User: The target is the Arm DNA-binding domain-containing protein from Pasteurellaceae.

Target sequence: MGTKIIQPLTNTQVEKAKYITGNKAELNDGGGLFLQLYPSGSKIWRFRYNHPVKQKRTKLTIGNYPDFSIAQARAKREEFKALLAQYIDP

Starting nanobody, numbered sequentially along the chain: QVKLEESGGGSVQTGGSLRLTCAASGRGFSDYDMGWFRQAPGKEREFVSGITSDGIPLGYADSVKGRFTISRDNAKNTVDLQMNSLKPEDTAIYYCAAENYDGYIGIPESVAYWGQGTQVTVSS

Backbone model:
Amino acid sequence: MGTKIIQPLTNTQVEKAKYITGNKAELNDGGGLFLQLYPSGSKIWRFRYNHPVKQKRTKLTIGNYPDFSIAQARAKREEFKALLAQYIDP
Amino acid sequence: QVKLEESGGGSVQTGGSLRLTCAASGRGFSDYDMGWFRQAPGKEREFVSGITSDGIPLGYADSVKGRFTISRDNAKNTVDLQMNSLKPEDTAIYYCAAENYDGYIGIPESVAYWGQGTQVTVSS
């Protein structure tokens, strides 16, 4: 059984991350959490998941880094996963 | 499937203001991240600003920070770009852009839907 394991991000990786033209514009923390990088320089924590009713993939926004630290973003991820376990759209 | 139509372009003197509106028709506007790009003559289409489906701004190009403000109204299916303190360098065709769940509204290649564009001309 093959499973891709995503290495959790470090604080340094998040702090130093910058958008570079032509490069992947997101950093994955696993469990649906990722930091999206924009040409503006904005770093946005987002959560990717399957919608519990619409049967399609979707994503939502947690907030800007550094307003939301990696620890705060991870706490939001766990909150959303708990809601999804109850078939509630976060 | 969404269709996008820009309005509000035109000619203005340096220091003036314009408000661009992108009206969306079709299904699912509230699911889409939206953005504004612009293309000056002889240049590539560049990201100006974006806004998430739930209204969080995705920042602004350095050249427009502090002068432009993006907003959206999901009840009216519109995205606006308020452009203040306009400069000749802002002269371009401005395009509304849309992307939804797997996309990325930061580069042209990741945009799912484009408007036809509206011309903004800023004279000295």

Reply: All structures and binding changes here come from computational predictions of the interface, with nothing measured.

User: How does a candidate with Gly103Lys and Tyr104Lys in CDR3 fare?

Reply: It is a large predicted loss. The Gly103 backbone hydrogen-bonds to target Lys59, while Tyr104 lies against target Tyr19, Ala25, Gln36, Leu37 and Tyr38 and hydrogen-bonds to the Leu37 backbone. With the lysines, no reliable complex emerges. Losing the ring and adding positive charge near a basic surface could both hurt. The starting design remains the running best.

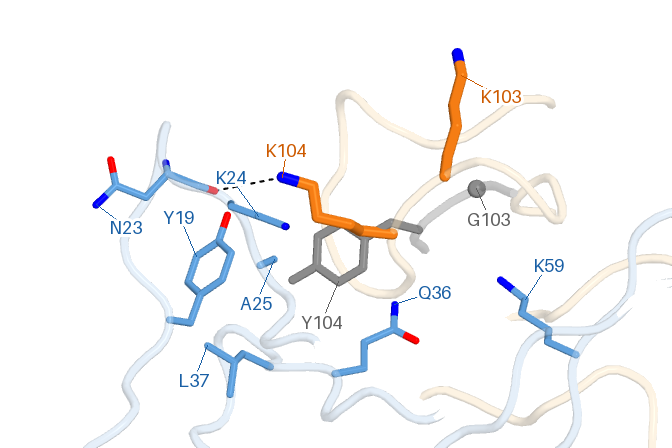
Gly103Lys and Tyr104Lys near target Tyr19, Gln36, Leu37 and Lys59, with old side chains gray, new ones orange and target residues blue. The close-ups each come from a single predicted structure, whose polar contacts are dashed; a bond that most other predictions lack is treated as absent in the text.

User: What about Ser53Trp in CDR2 with Ile107Ser in CDR3?

Reply: This pair is computed to be favorable and becomes the running best. Ser53 has no lasting contact, but tryptophan hydrogen-bonds to the target's Lys59 backbone and rests against its Leu60. Binder Asp54 also gains a hydrogen bond to target Thr61. Position 107 only grazes target Tyr19 either way, so the tryptophan is the likelier contributor.

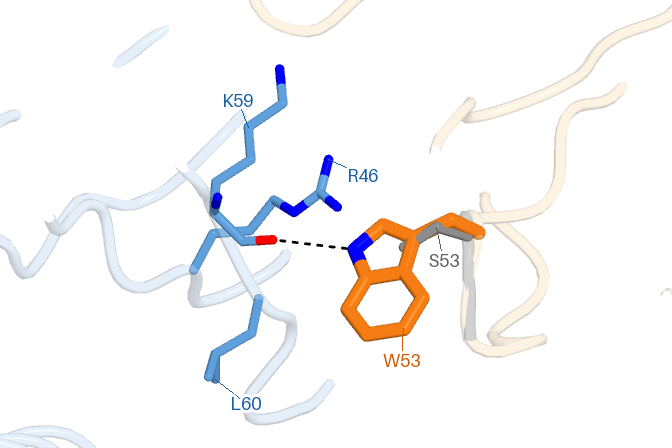
Ser53Trp beside target Arg46, Lys59 and Leu60.

User: And Tyr101Pro, Tyr104Gly and Ile105Leu, all in CDR3?

Reply: The result is a predicted loss. Tyr101 covers target Arg48, Arg57, Thr58 and Lys59, with a backbone hydrogen bond to Lys59 that proline fails to keep. Gly104 gives up the ring's packing, and Leu105 loosens contact with target Tyr38. New backbone hydrogen bonds to target Tyr19 apparently cannot compensate.

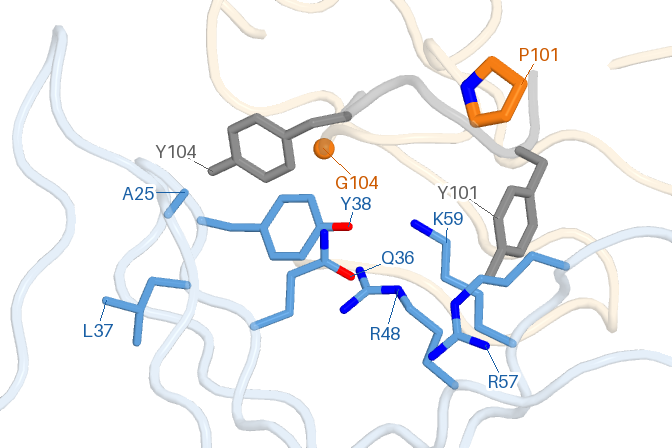
Tyr101Pro and Tyr104Gly with target Gln36, Tyr38, Arg48, Arg57 and Lys59.

User: How about Leu58Met in CDR2, with Glu99Pro and Ile105Leu in CDR3?

Reply: Together they give a predicted gain, and all are carried forward. Met58 keeps leucine's packing against target Tyr38 and Ile44 and its backbone hydrogen bonds to target Ser40 and Ser42. Pro99 drops a salt bridge to target Lys59, and Leu105 only brushes Tyr38. However, binder Thr52 now meets target Arg46, and Asp54 engages target Thr61 more closely, so CDR2 may be better seated.

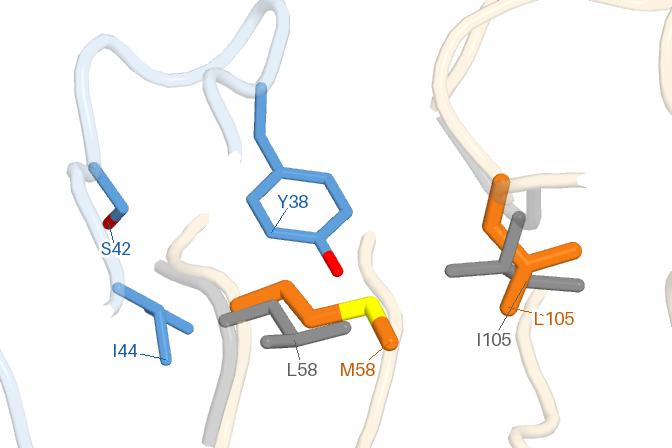
Leu58Met and Ile105Leu near target Tyr38, Ser42 and Ile44.

User: What do Thr52Gln and Asp54Ser do in CDR2?

Reply: They are computed to be strongly unfavorable. Thr52 touches target Arg46, and both original residues hydrogen-bond to target Thr61. The candidate has no dependable binding position. Both replacements are polar, so this network may need particular side-chain lengths or aspartate's charge.

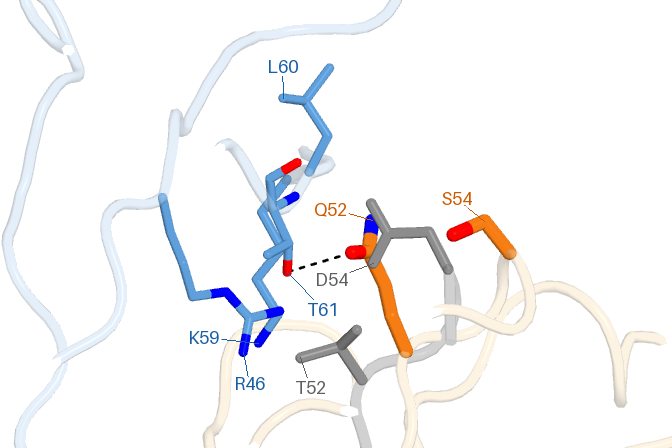
Thr52Gln and Asp54Ser around target Arg46, Lys59, Leu60 and Thr61.

User: And Ser107Tyr alone?

Reply: A large loss is predicted. Tyrosine packs against target Tyr19, which serine scarcely reaches, and binder Tyr104 regains its hydrogen bond to the target's Leu37 backbone. But binder Gly106 loses its backbone hydrogen bond to Tyr19, and Asp54 its packing against target Thr61. The ring may make its contact by displacing the loop.

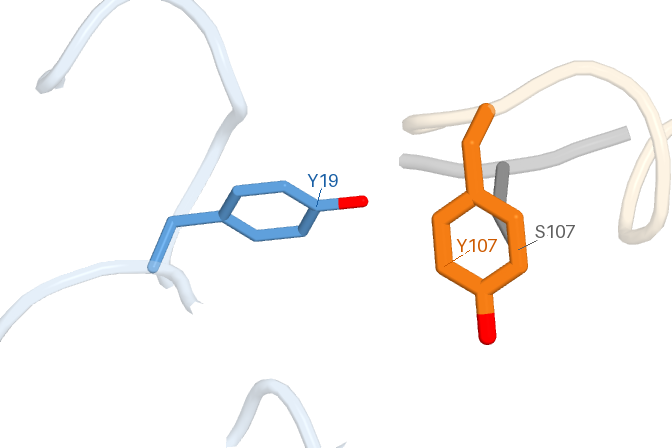
Ser107Tyr next to target Tyr19.

User: What happens with Ile56Asp in CDR2 and Gly103Arg?

Reply: The pair is computed to be highly unfavorable, and the complex becomes uncertain. Ile56 offers target Thr61 a nonpolar surface that aspartate lacks. Arginine adds bulk and positive charge where the binder's backbone meets target Lys59. Either could be responsible.

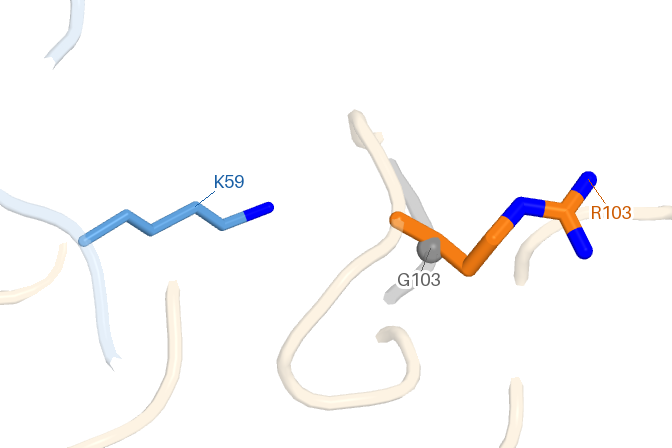
Gly103Arg near target Lys59, laid onto the earlier design's pose.

User: Suppose Trp53Ser and Met58Leu restore those starting residues?

Reply: That brings a large predicted loss. Ser53 gives up the contacts with target Lys59 and Leu60. Leu58 keeps its backbone hydrogen bonds and its contact with target Tyr38, but slips off target Ile44. Binder Thr52 and Asp54 lose contacts too, suggesting that Trp53, Met58 or both steady CDR2.

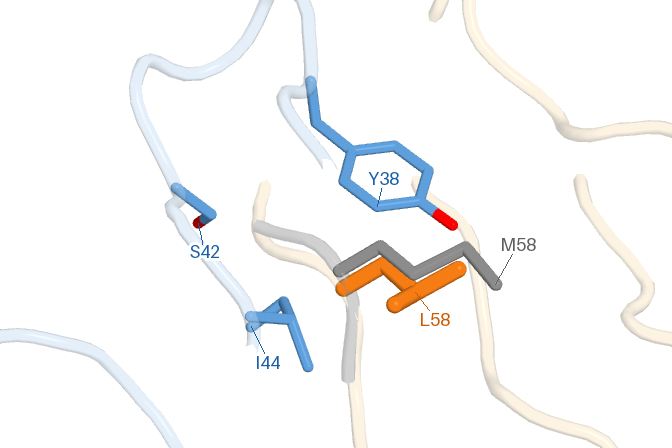
Met58Leu beside target Tyr38, Ser42 and Ile44.

User: How do Gly103Thr and Gly106Arg fare in CDR3?

Reply: They are computed to be very unfavorable, with no trustworthy placement on the target. These glycines make backbone hydrogen bonds to target Lys59 and Tyr19, respectively. Side chains may crowd the loop or restrict the bends that position those bonds.

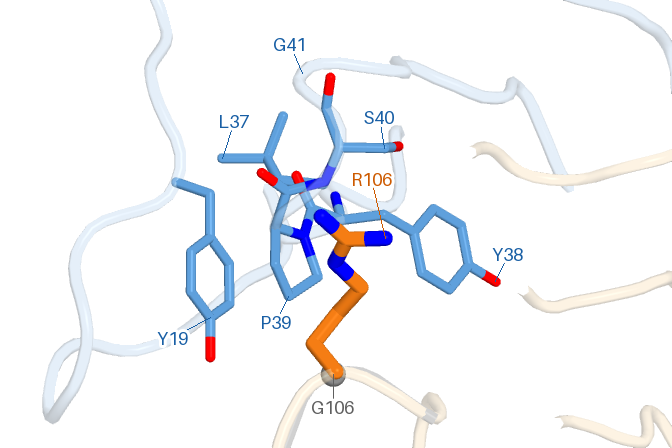
Gly106Arg near target Tyr19 and Leu37 through Gly41, laid onto the earlier design's pose.

User: What about Met58Pro with Tyr101Gln?

Reply: The predicted loss is large. Pro58 still touches target Tyr38 and Ile44 but loses the backbone hydrogen bond to target Ser40, consistent with proline's missing amide hydrogen. Gln101 loses tyrosine's contact with target Arg57 and its backbone hydrogen bond to target Lys59.

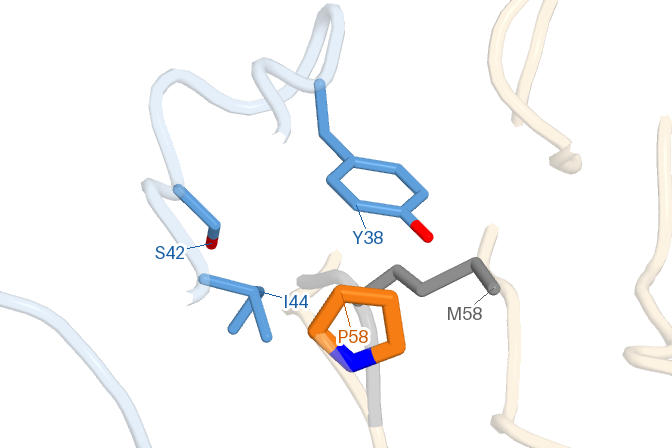
Met58Pro with target Tyr38, Ser42 and Ile44.

User: And Ile56Leu with Glu109Ser in CDR3?

Reply: This candidate yields a predicted gain and takes over as the running best. Ile56 leans on target Thr61 alone, whereas leucine also reaches target Ile44 and Gly63. Branching farther from the backbone probably suits this patch. Position 109 has no persistent contact before or after, though an indirect contribution remains possible.

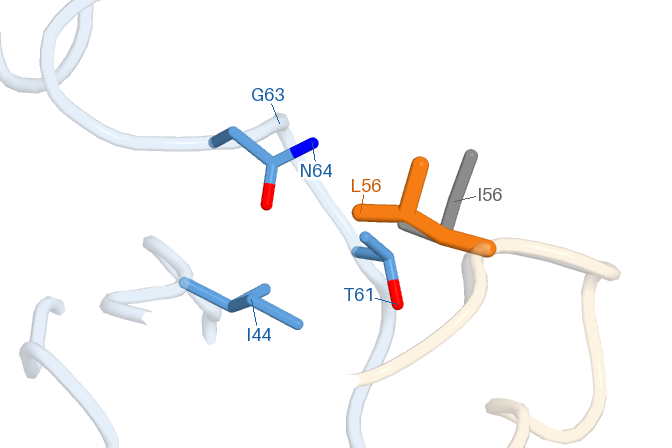
Ile56Leu among target Ile44, Thr61, Gly63 and Asn64.

User: What comes of Met58Asn, Tyr101Ser and Gly106Met?

Reply: The combination is computed to be strongly unfavorable and has no reliable pose. Asparagine is a polar substitute for methionine against target Tyr38 and Ile44. Serine cannot span target Arg57 through Lys59 as tyrosine does, and Met106 adds bulk where the backbone bonds to target Tyr19. Their separate effects are unresolved.

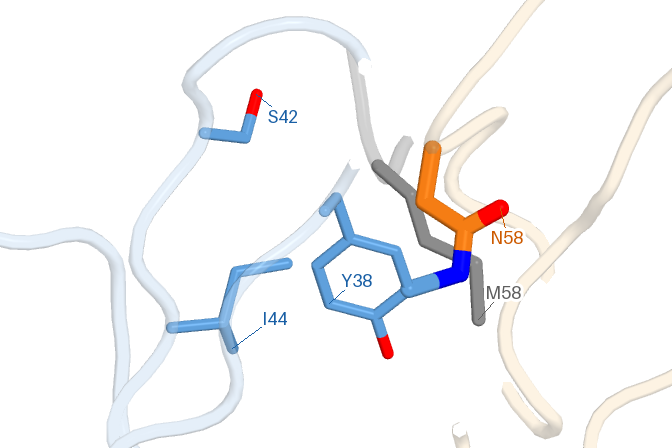
Met58Asn near target Tyr38, Ser42 and Ile44.

User: How about Asp31Ala and Asp33Ala in CDR1?

Reply: These mutations produce a large predicted loss. Asp31 forms a salt bridge with target Lys56, and Asp33 with target Arg46. Alanine can form neither, and no convincing complex remains, suggesting that at least one of these charge pairs anchors the binder.

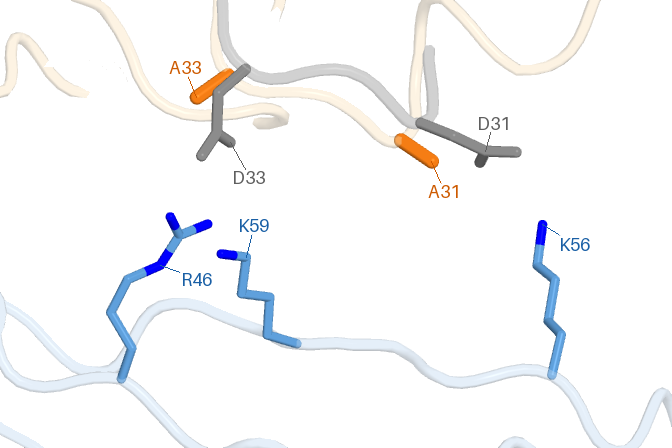
Asp31Ala and Asp33Ala near target Arg46, Lys56 and Lys59, laid onto the earlier design's pose.

User: And Gly103Leu by itself?

Reply: It is computed to be highly unfavorable, leaving the binder's placement uncertain. This isolates the glycine whose backbone bonds to target Lys59. Leucine is uncharged, so repulsion cannot explain it. Together with the lysine, arginine and threonine candidates, it suggests that the loop needs glycine's small size or backbone freedom.

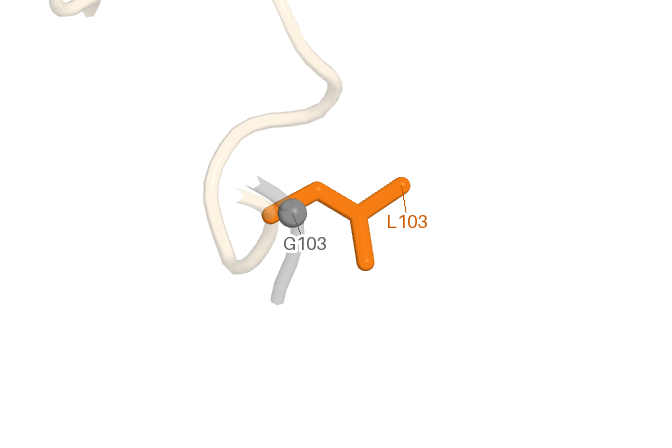
Gly103Leu, with no target residue close enough to be drawn.

User: What do Asp33Glu and Leu56Val do?

Reply: They give a large predicted loss, with no well-defined complex. Glutamate keeps the charge, but its extra length may misalign the salt bridge to target Arg46. Valine may be too short to span target Ile44, Thr61 and Gly63. Even chemically similar replacements can upset a fit.

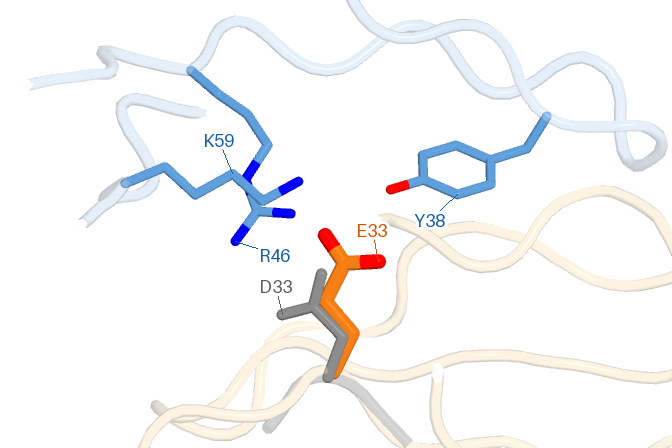
Asp33Glu near target Tyr38, Arg46 and Lys59, laid onto the earlier design's pose.

User: What about Met34Val in CDR1?

Reply: This mutation is computed to be favorable and joins the running best. Neither residue holds a target contact, and binder Tyr101 loses a hydrogen bond to the target's Thr58 backbone, so the contacts do not explain the gain. Position 34 usually faces a nanobody's core, where valine might adjust the support for the loops.

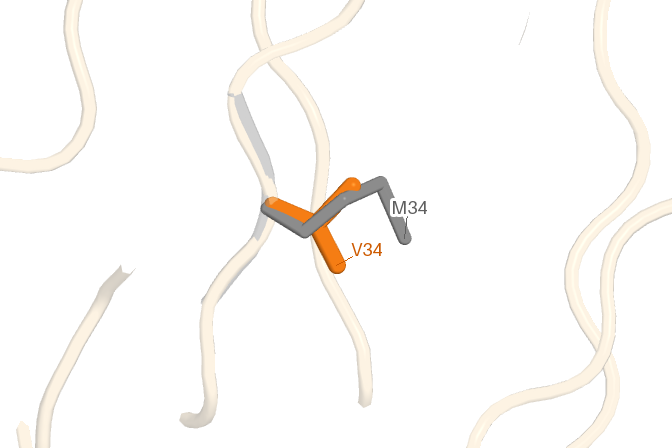
Met34Val, with no target residue near enough to be drawn.

User: How does Thr52Leu with Tyr101Asp fare?

Reply: A large predicted loss follows. Leu52 touches target Ile44, Arg46 and Thr61 but cannot make threonine's hydrogen bond, and binder Asp54 and Leu56 lose contacts with Thr61. Asp101 hardly reaches target Lys59 and abandons tyrosine's packing along target Arg57 through Lys59. Negative charge seems a poor substitute for the ring, even beside basic residues.

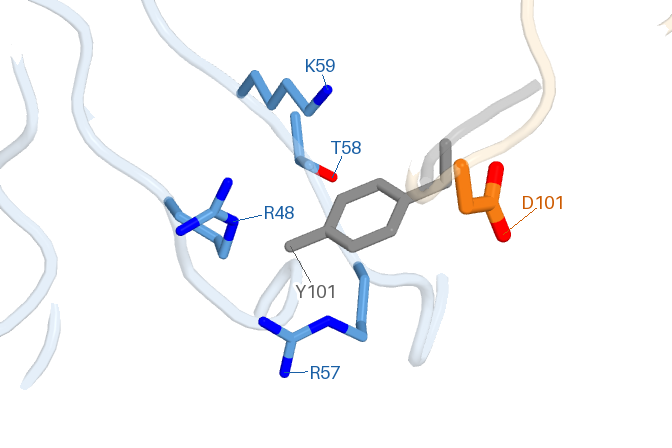
Tyr101Asp with target Arg48, Arg57, Thr58 and Lys59.

User: And Pro57Ile in CDR2?

Reply: It is computed to be very unfavorable, and no dependable pose is found. Pro57 only skims target Ile44 and Asn64, so lost contact explains little. Its rigid ring may instead hold the neighboring binder residues Leu56 and Met58 in position.

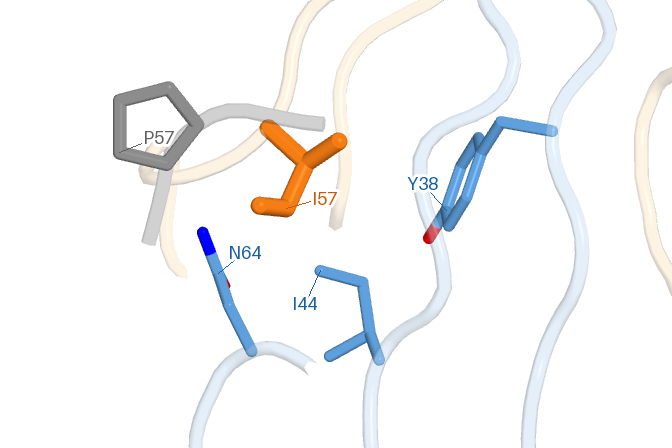
Pro57Ile near target Tyr38, Ile44 and Asn64.

User: Which design comes out best overall?

Reply: The best carries Met34Val, Ser53Trp, Ile56Leu, Leu58Met, Glu99Pro, Ile105Leu, Ile107Ser and Glu109Ser. It shows a large predicted gain over the start, with a confidently modelled interface.

Final sequence: QVKLEESGGGSVQTGGSLRLTCAASGRGFSDYDVGWFRQAPGKEREFVSGITWDGLPMGYADSVKGRFTISRDNAKNTVDLQMNSLKPEDTAIYYCAAPNYDGYLGSPSSVAYWGQGTQVTVSS

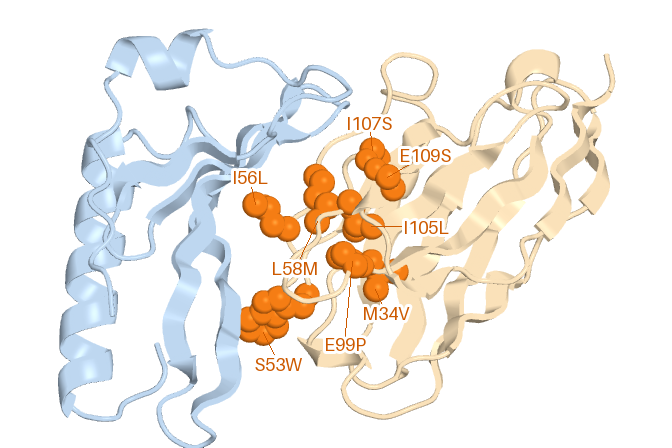
The whole final complex, with the target pale blue, the binder pale orange and side chains that differ from the start as orange spheres.

User: What does this target want from a binder?

Reply: The predictions favor acidic residues facing its basic ones: binder Asp31, Asp33 and Asp102 pair with target Lys56, Arg46 and Arg57, respectively.

In CDR2, they favor short polar side chains at 52 and 54 for hydrogen bonds to target Thr61, and tryptophan at 53 against target Lys59 and Leu60. Nonpolar Leu56 and Met58 cover the patch around target Ile44, with Pro57 between them and the Met58 backbone bonding to target Ser40 and Ser42.

In CDR3, they favor aromatic Tyr101 along target Arg57 through Lys59, Tyr104 against target Tyr19, Ala25, Gln36 and Tyr38, and glycines at 103 and 106.

The clearest things to avoid, each tested alone, are leucine at 103, tyrosine at 107 and isoleucine at 57. Combined mutations also argue against removing the tyrosine rings, adding positive charge to CDR3, or changing the short polar and acidic anchors.